Target, the fibronectin type-III domain of Protogenin: PLRPPEISLTSRSPTDILISWLPIPAKYRRGQVVLYRLSFRLSTENSIQVLELPGTTHEYLLEGLKPDSVYLVRITAATRVGLGESSVWTSHRTPKA

Starting minibinder: SAEEEAIRLFYKLQLRHAEKLGGEAAKRFRDIWENNPEVRSILERFALYLKEEGDTEKELSEYAKYALNFAFAKAESIAANQ

This is the structural model for those sequences.
Amino acid sequence: PLRPPEISLTSRSPTDILISWLPIPAKYRRGQVVLYRLSFRLSTENSIQVLELPGTTHEYLLEGLKPDSVYLVRITAATRVGLGESSVWTSHRTPKA
Amino acid sequence: SAEEEAIRLFYKLQLRHAEKLGGEAAKRFRDIWENNPEVRSILERFALYLKEEGDTEKELSEYAKYALNFAFAKAESIAANQ
């Protein structure tokens, strides 16, 4: 079965989050990862924003975020057979400005 | 055991990449391995997954580079949330 990636969240500035994740080893992904779906939202809001990233991606910098704010982030890998399980929602607080 | 040897090999590959970045990076990686059990556990599981793949040395070295970068990011994230 397609396992969710392990993810890490850091900020380089108060308005961004760098998302990093380990590649899924070939044995566990049932084919090539064709894309990653990155989902995120402010903890205080229900609106989820979604990006689709190339399957070769192992990090992504989210920009234009609010400082001193808690974001929830998850990532899902997809192969030709469909979406795998999503990672758990992981929280991260952006730094103060 | 074969599992312990796989973990030691992967540790050495990650440390080699850290040393190429400089002595401070190598010191930081060793500190993470010794003192951050959450990050260490993730890296050990990843090493065991890779043991099962039969990868070339070049492929293992690339995985080790990704794992090192992940280790730095994850340790920073954990520290920031404490």

All structures and outcomes below are computed predictions, and none was checked by experiment.

The first variant, A73F/S77I, changed two small residues in binder helix 4 that hydrogen-bonded to target S8 and the backbone of L9. It came out behind the start in the prediction. No reliable pose emerged; crowding against the target strand was plausible, but neither swap could be blamed alone.

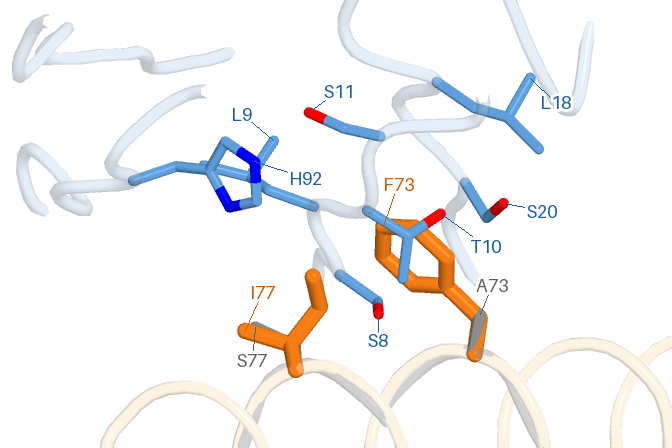
A73F/S77I laid onto the earlier pose near target S8, L9 and T10, with old side chains gray, new ones orange and target residues blue. Only one of the repeated predictions is pictured each time, with dashes for its possible hydrogen bonds; the text counts only contacts that most of the models share.

E53S/A73L paired another swap at A73 with one at helix 3's E53, which lay against target P25 and A26 and hydrogen-bonded to the backbone of A26 and K27. The prediction put it behind the start. The binder could not be placed with confidence, leaving the cause unresolved.

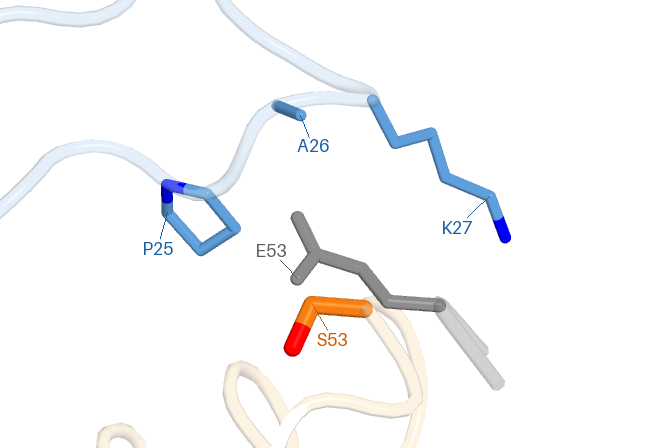
E53S laid onto the earlier pose beside target P25, A26 and K27.

In A67F/F70I, the old alanine only grazed target L22, while the old phenylalanine covered target E6, I7, S8, W21 and L22. This variant fell behind and had no dependable pose. A ring at 67 apparently could not stand in for the one at 70.

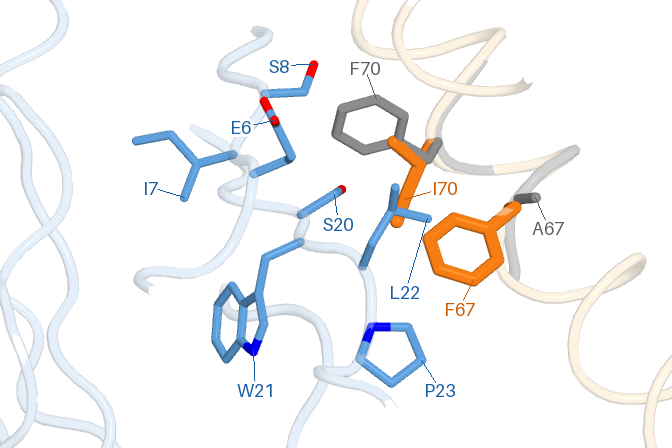
A67F/F70I laid onto the earlier pose near target E6 to S8 and S20 to P23.

F70R replaced the same broadly packed ring with arginine. It came out behind, with its placement uncertain. A flexible, charged side chain probably made a poor cover for these target strands.

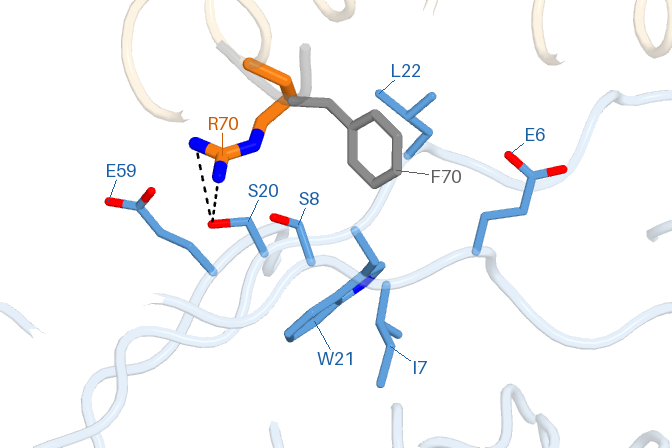
F70R among target E6, I7, S8, S20, W21 and L22.

Y66R changed a helix 4 tyrosine resting on target P23 and H58. The variant came out about level with the start and was not kept. Arginine touched P23 but not H58, suggesting that the aromatic ring was dispensable.

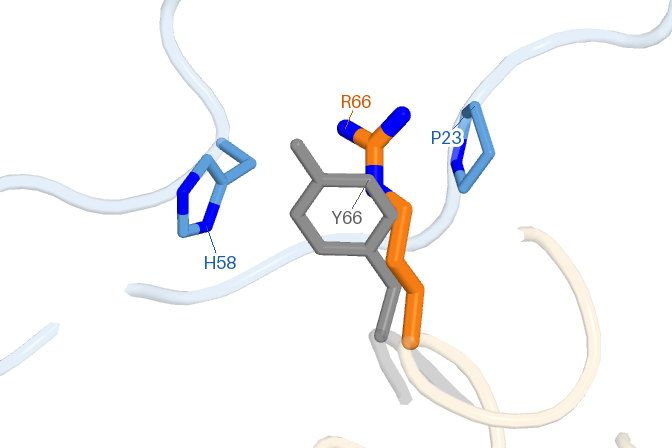
Y66R beside target P23 and H58.

D55V altered the loop between binder helices 3 and 4, where aspartate had no lasting contact with the target. It moved ahead in the prediction and became the best design so far. Valine settled on target P25, as did binder Y63, and binder E59 gained a salt bridge to target K27, although binder F46 and Y49 lost some contacts. A nonpolar side chain likely suited the proline ring better than a carboxylate did.

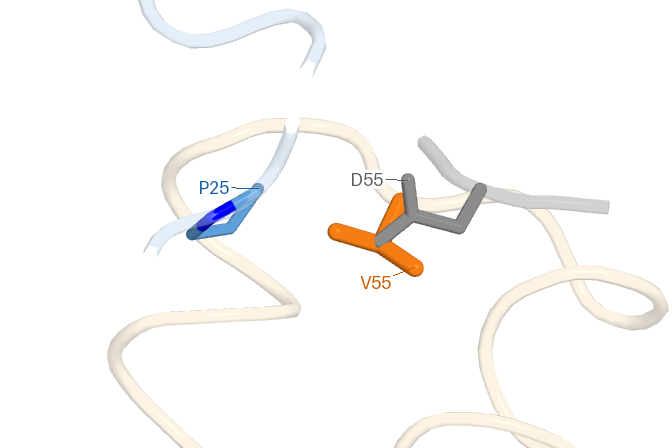
D55V beside target P25, with the old binder laid onto the new pose.

On that background, F46Y/A80Q changed a helix 3 phenylalanine touching target L22 and a helix 4 alanine with no steady partner. The pair came out far ahead, and both swaps were carried forward. Y46 stayed on L22 and added a hydrogen bond to the target P23 backbone. Q80 reached target T10 and H92 and hydrogen-bonded to the S11 backbone, while binder N81 also engaged H92. Each swap plausibly added a polar anchor, though this variant did not separate their contributions.

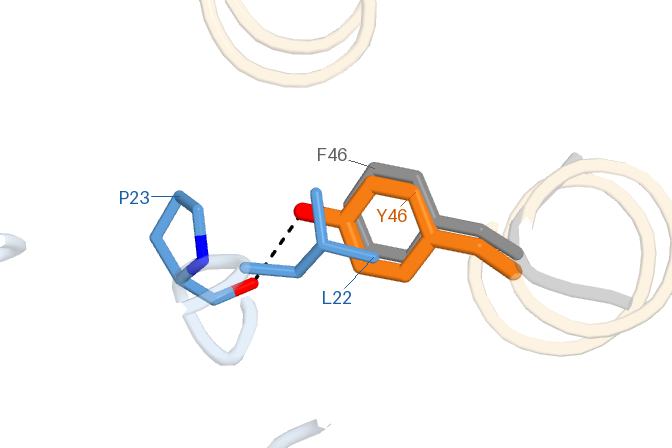
F46Y beside target L22 and P23.

Y66I put isoleucine in place of the tyrosine lying on target P23 and H58. The prediction placed it ahead, and it joined the best design so far. Isoleucine kept both partners, while binder S77 and N81 lost contacts, so the contacts did not explain the gain. A compact aliphatic group may simply have fitted better.

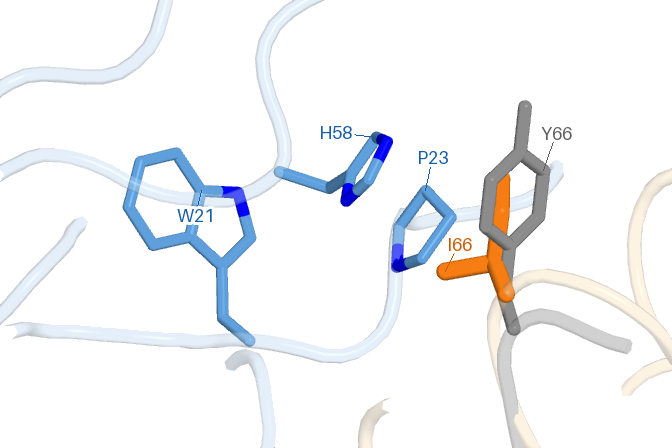
Y66I near target W21, P23 and H58.

I42W/E59K changed a helix 3 isoleucine packed against target E6 and a helix 4 glutamate at the fringe of target K27 and Y28. It fell far behind the best design so far. Tryptophan still touched E6, but that target residue traded its salt bridge with binder R45 for one with K74 and lay close to the like-charged binder E38. The new lysine found no stable partner. Either bulk near E6 or positive charge near target K27 could have been responsible.

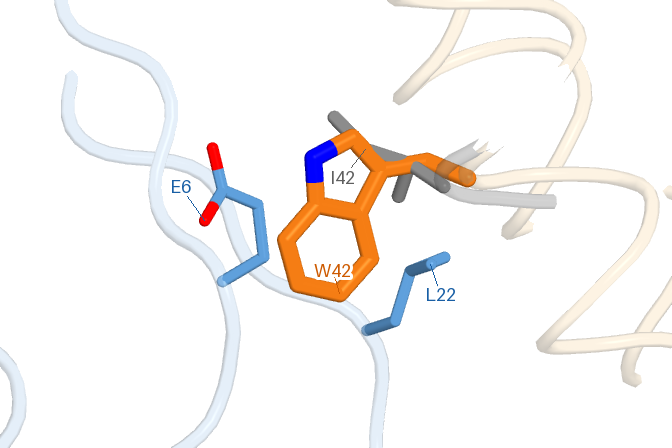
I42W near target E6 and L22.

E53D/I66S shortened two side chains. Binder E53 by now lay on target P25 and R29 and formed salt bridges with R29 and R30, while binder I66 touched target P23 and H58. The variant came out behind. Aspartate hydrogen-bonded to the target backbone at A26 and K27 instead of pairing with the arginines, and serine retained only P23. Shorter reach, reduced nonpolar surface or both may have mattered.

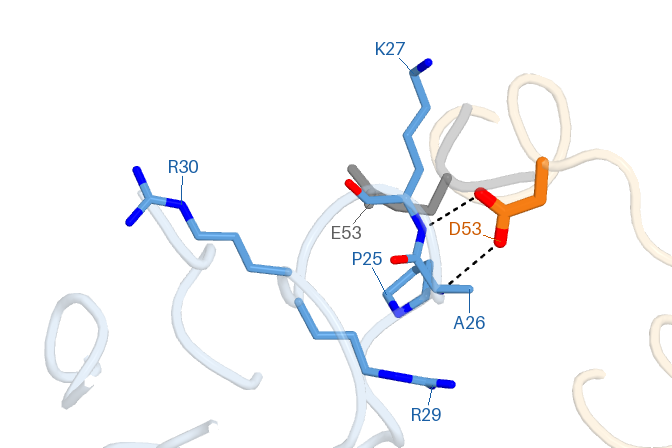
E53D near target P25, A26, K27, R29 and R30.

Y46M replaced the tyrosine that lay across target L22 and P23 and hydrogen-bonded to the P23 backbone. In the prediction it landed far behind. Methionine touched only L22, and binder E53 and V55 slipped off target P25. Tyrosine's rigid ring and hydroxyl probably helped seat this whole region.

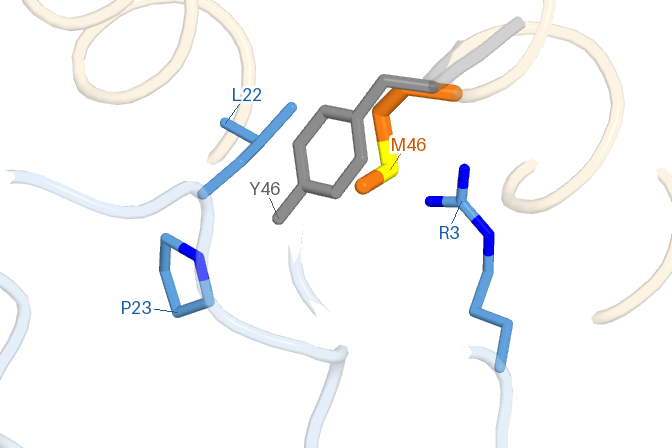
Y46M near target R3, L22 and P23.

S77F exchanged the serine bonded to the target L9 backbone for a large aromatic residue. It came out far behind. Phenylalanine met target T10, R12 and L18, but the hydrogen bond disappeared and the binder shifted, rearranging contacts as far away as helix 3. The ring seemed too large for the original pose.

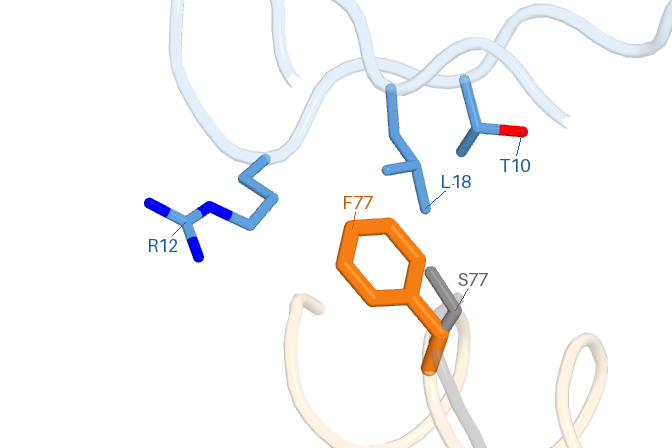
S77F near target T10, R12 and L18, with the old binder laid onto the new pose.

A73T modestly enlarged the alanine that made a backbone hydrogen bond to target S8. The result was roughly a tie, and alanine stayed. Threonine preserved that bond and added no contact, consistent with an interaction that did not involve the binder's side chain.

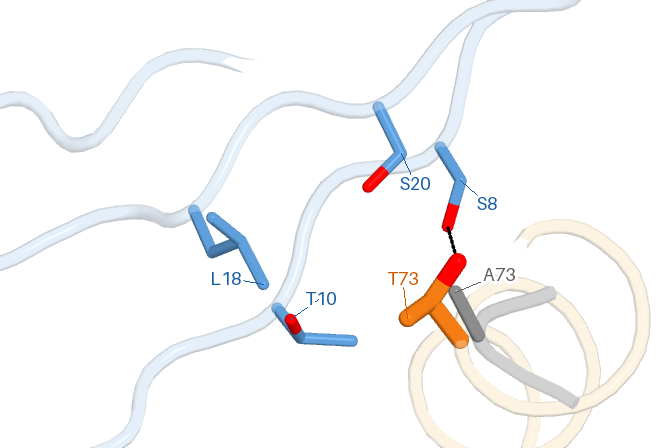
A73T near target S8, T10, L18 and S20.

Y63V trimmed a helix 4 tyrosine spanning target P23 and P25. This variant dropped behind the best design so far. Valine made no persistent target contact and was presumably too short to reach the prolines, whose rings often pack well against aromatic side chains.

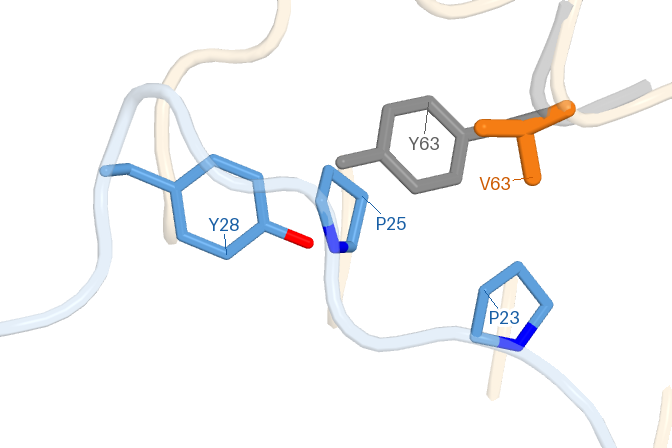
Y63V near target P23, P25 and Y28.

S77H placed histidine where serine hydrogen-bonded to the target L9 backbone. The prediction left it far behind. Histidine kept the bond and packed against target L9 and H92, but binder Q80 lost its hold on target T10 and S11. Taken with S77F, this suggested that the position needed a small residue, even when a larger one could make the bond.

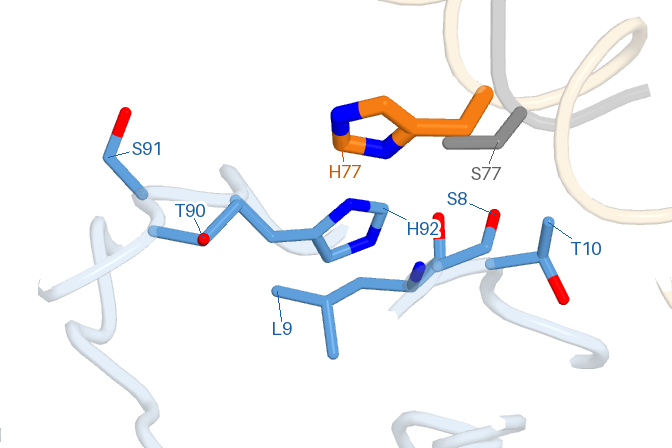
S77H near target S8 to T10 and T90 to H92.

E53A/V55Y changed the glutamate paired with target R29 and R30 and the loop valine resting on target P25 and Y28. It came out behind. Alanine touched target K27 and Y28, while tyrosine lay on P25 and K27 and hydrogen-bonded to the target backbone at A26 and K27. These additions may not have repaid the lost salt bridges, although neither swap was tested alone.

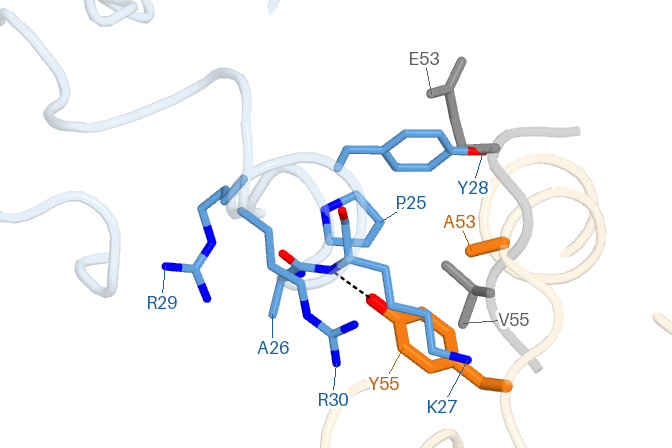
E53A/V55Y along the target loop from P25 to R30.

S41N/I66Y altered a helix 3 serine with no regular target contact and restored tyrosine where isoleucine met target P23 and H58. The pair fell behind in the prediction. Asparagine likewise had no steady partner, tyrosine touched the same residues, and binder N81 regained contacts with target H92 and R93. The contacts offered no clear cause, but the result agreed with the earlier preference for isoleucine at 66.

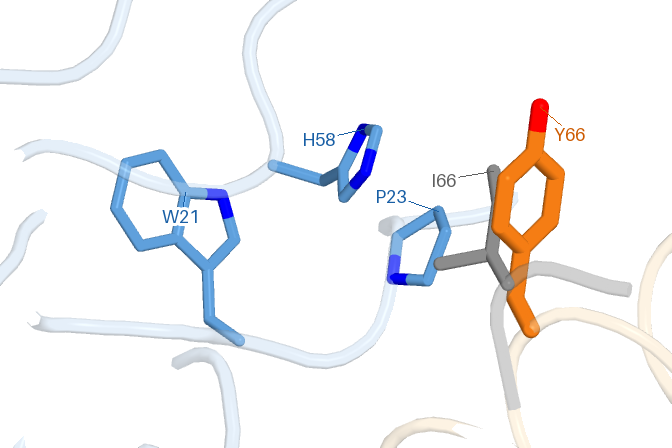
I66Y near target W21, P23 and H58.

F70I, now alone, replaced the ring covering target E6 to S8 and S20 to L22. It came out far behind. Isoleucine no longer reached E6 or I7, and the salt bridges from binder R45 to target E6 and binder E52 to target R3 were lost, though binder K74 paired with E6. Hydrophobicity alone seemed insufficient without the breadth of the ring.

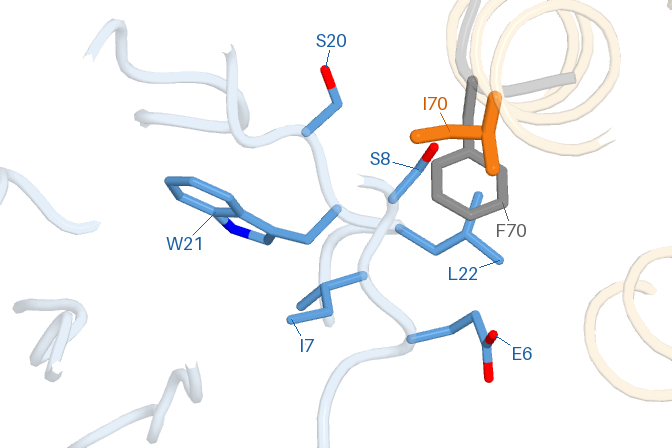
F70I among target E6, I7, S8, S20, W21 and L22.

A73G removed the methyl group from the alanine whose backbone bonded to target S8. The prediction placed it behind. The bond persisted, so the contacts gave no explanation; glycine's flexibility may have made helix 4 less stable.

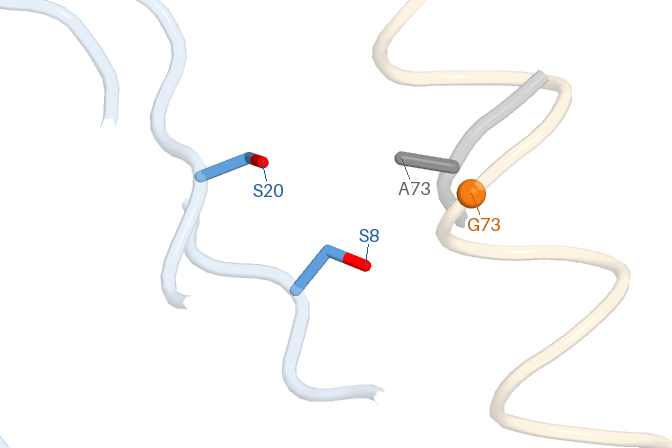
A73G near target S8 and S20.

The best design overall carried F46Y/D55V/Y66I/A80Q and came out far ahead of the start, with a confidently predicted interface.

Its sequence: SAEEEAIRLFYKLQLRHAEKLGGEAAKRFRDIWENNPEVRSILERYALYLKEEGVTEKELSEYAKIALNFAFAKAESIAQNQ

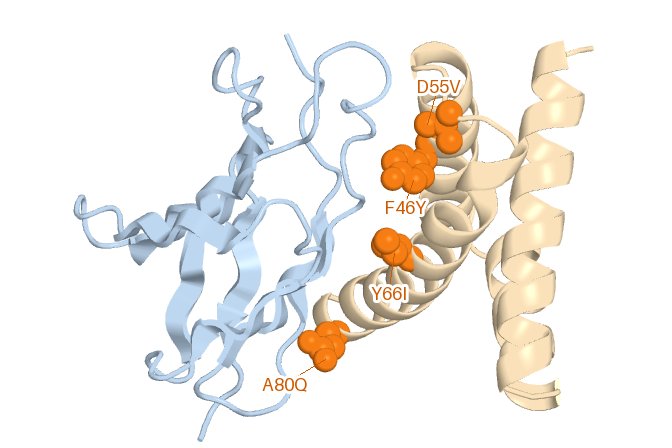
The final complex, with the target pale blue, the binder pale orange and the side chains of F46Y/D55V/Y66I/A80Q as orange spheres.

Around target L22, P23 and P25, the predictions favored a nonpolar and aromatic binder surface: tyrosine at 46 to combine packing with a backbone hydrogen bond, tyrosine at 63 to span the prolines, and compact aliphatic residues at 55 and 66. Binder Y49 and L50 also packed here but were never varied. Along the target strands, they favored a broad phenylalanine at 70, alanine or threonine at 73 and a small serine at 77. Glutamine at 80 extended the interface to target S11, though its separate value was untested.

Complementary charges bordered this core, with binder R45 facing target E6, binder E52 facing target R3 and binder E53 facing target R29 and R30. The predictions disfavored removing the rings at binder 46, 63 or 70, adding bulk at 77 and placing glycine at 73. Less certainly, because these swaps came in pairs, they also argued against shortening E53, putting large residues at 42 or 73 and reversing the charge at 59.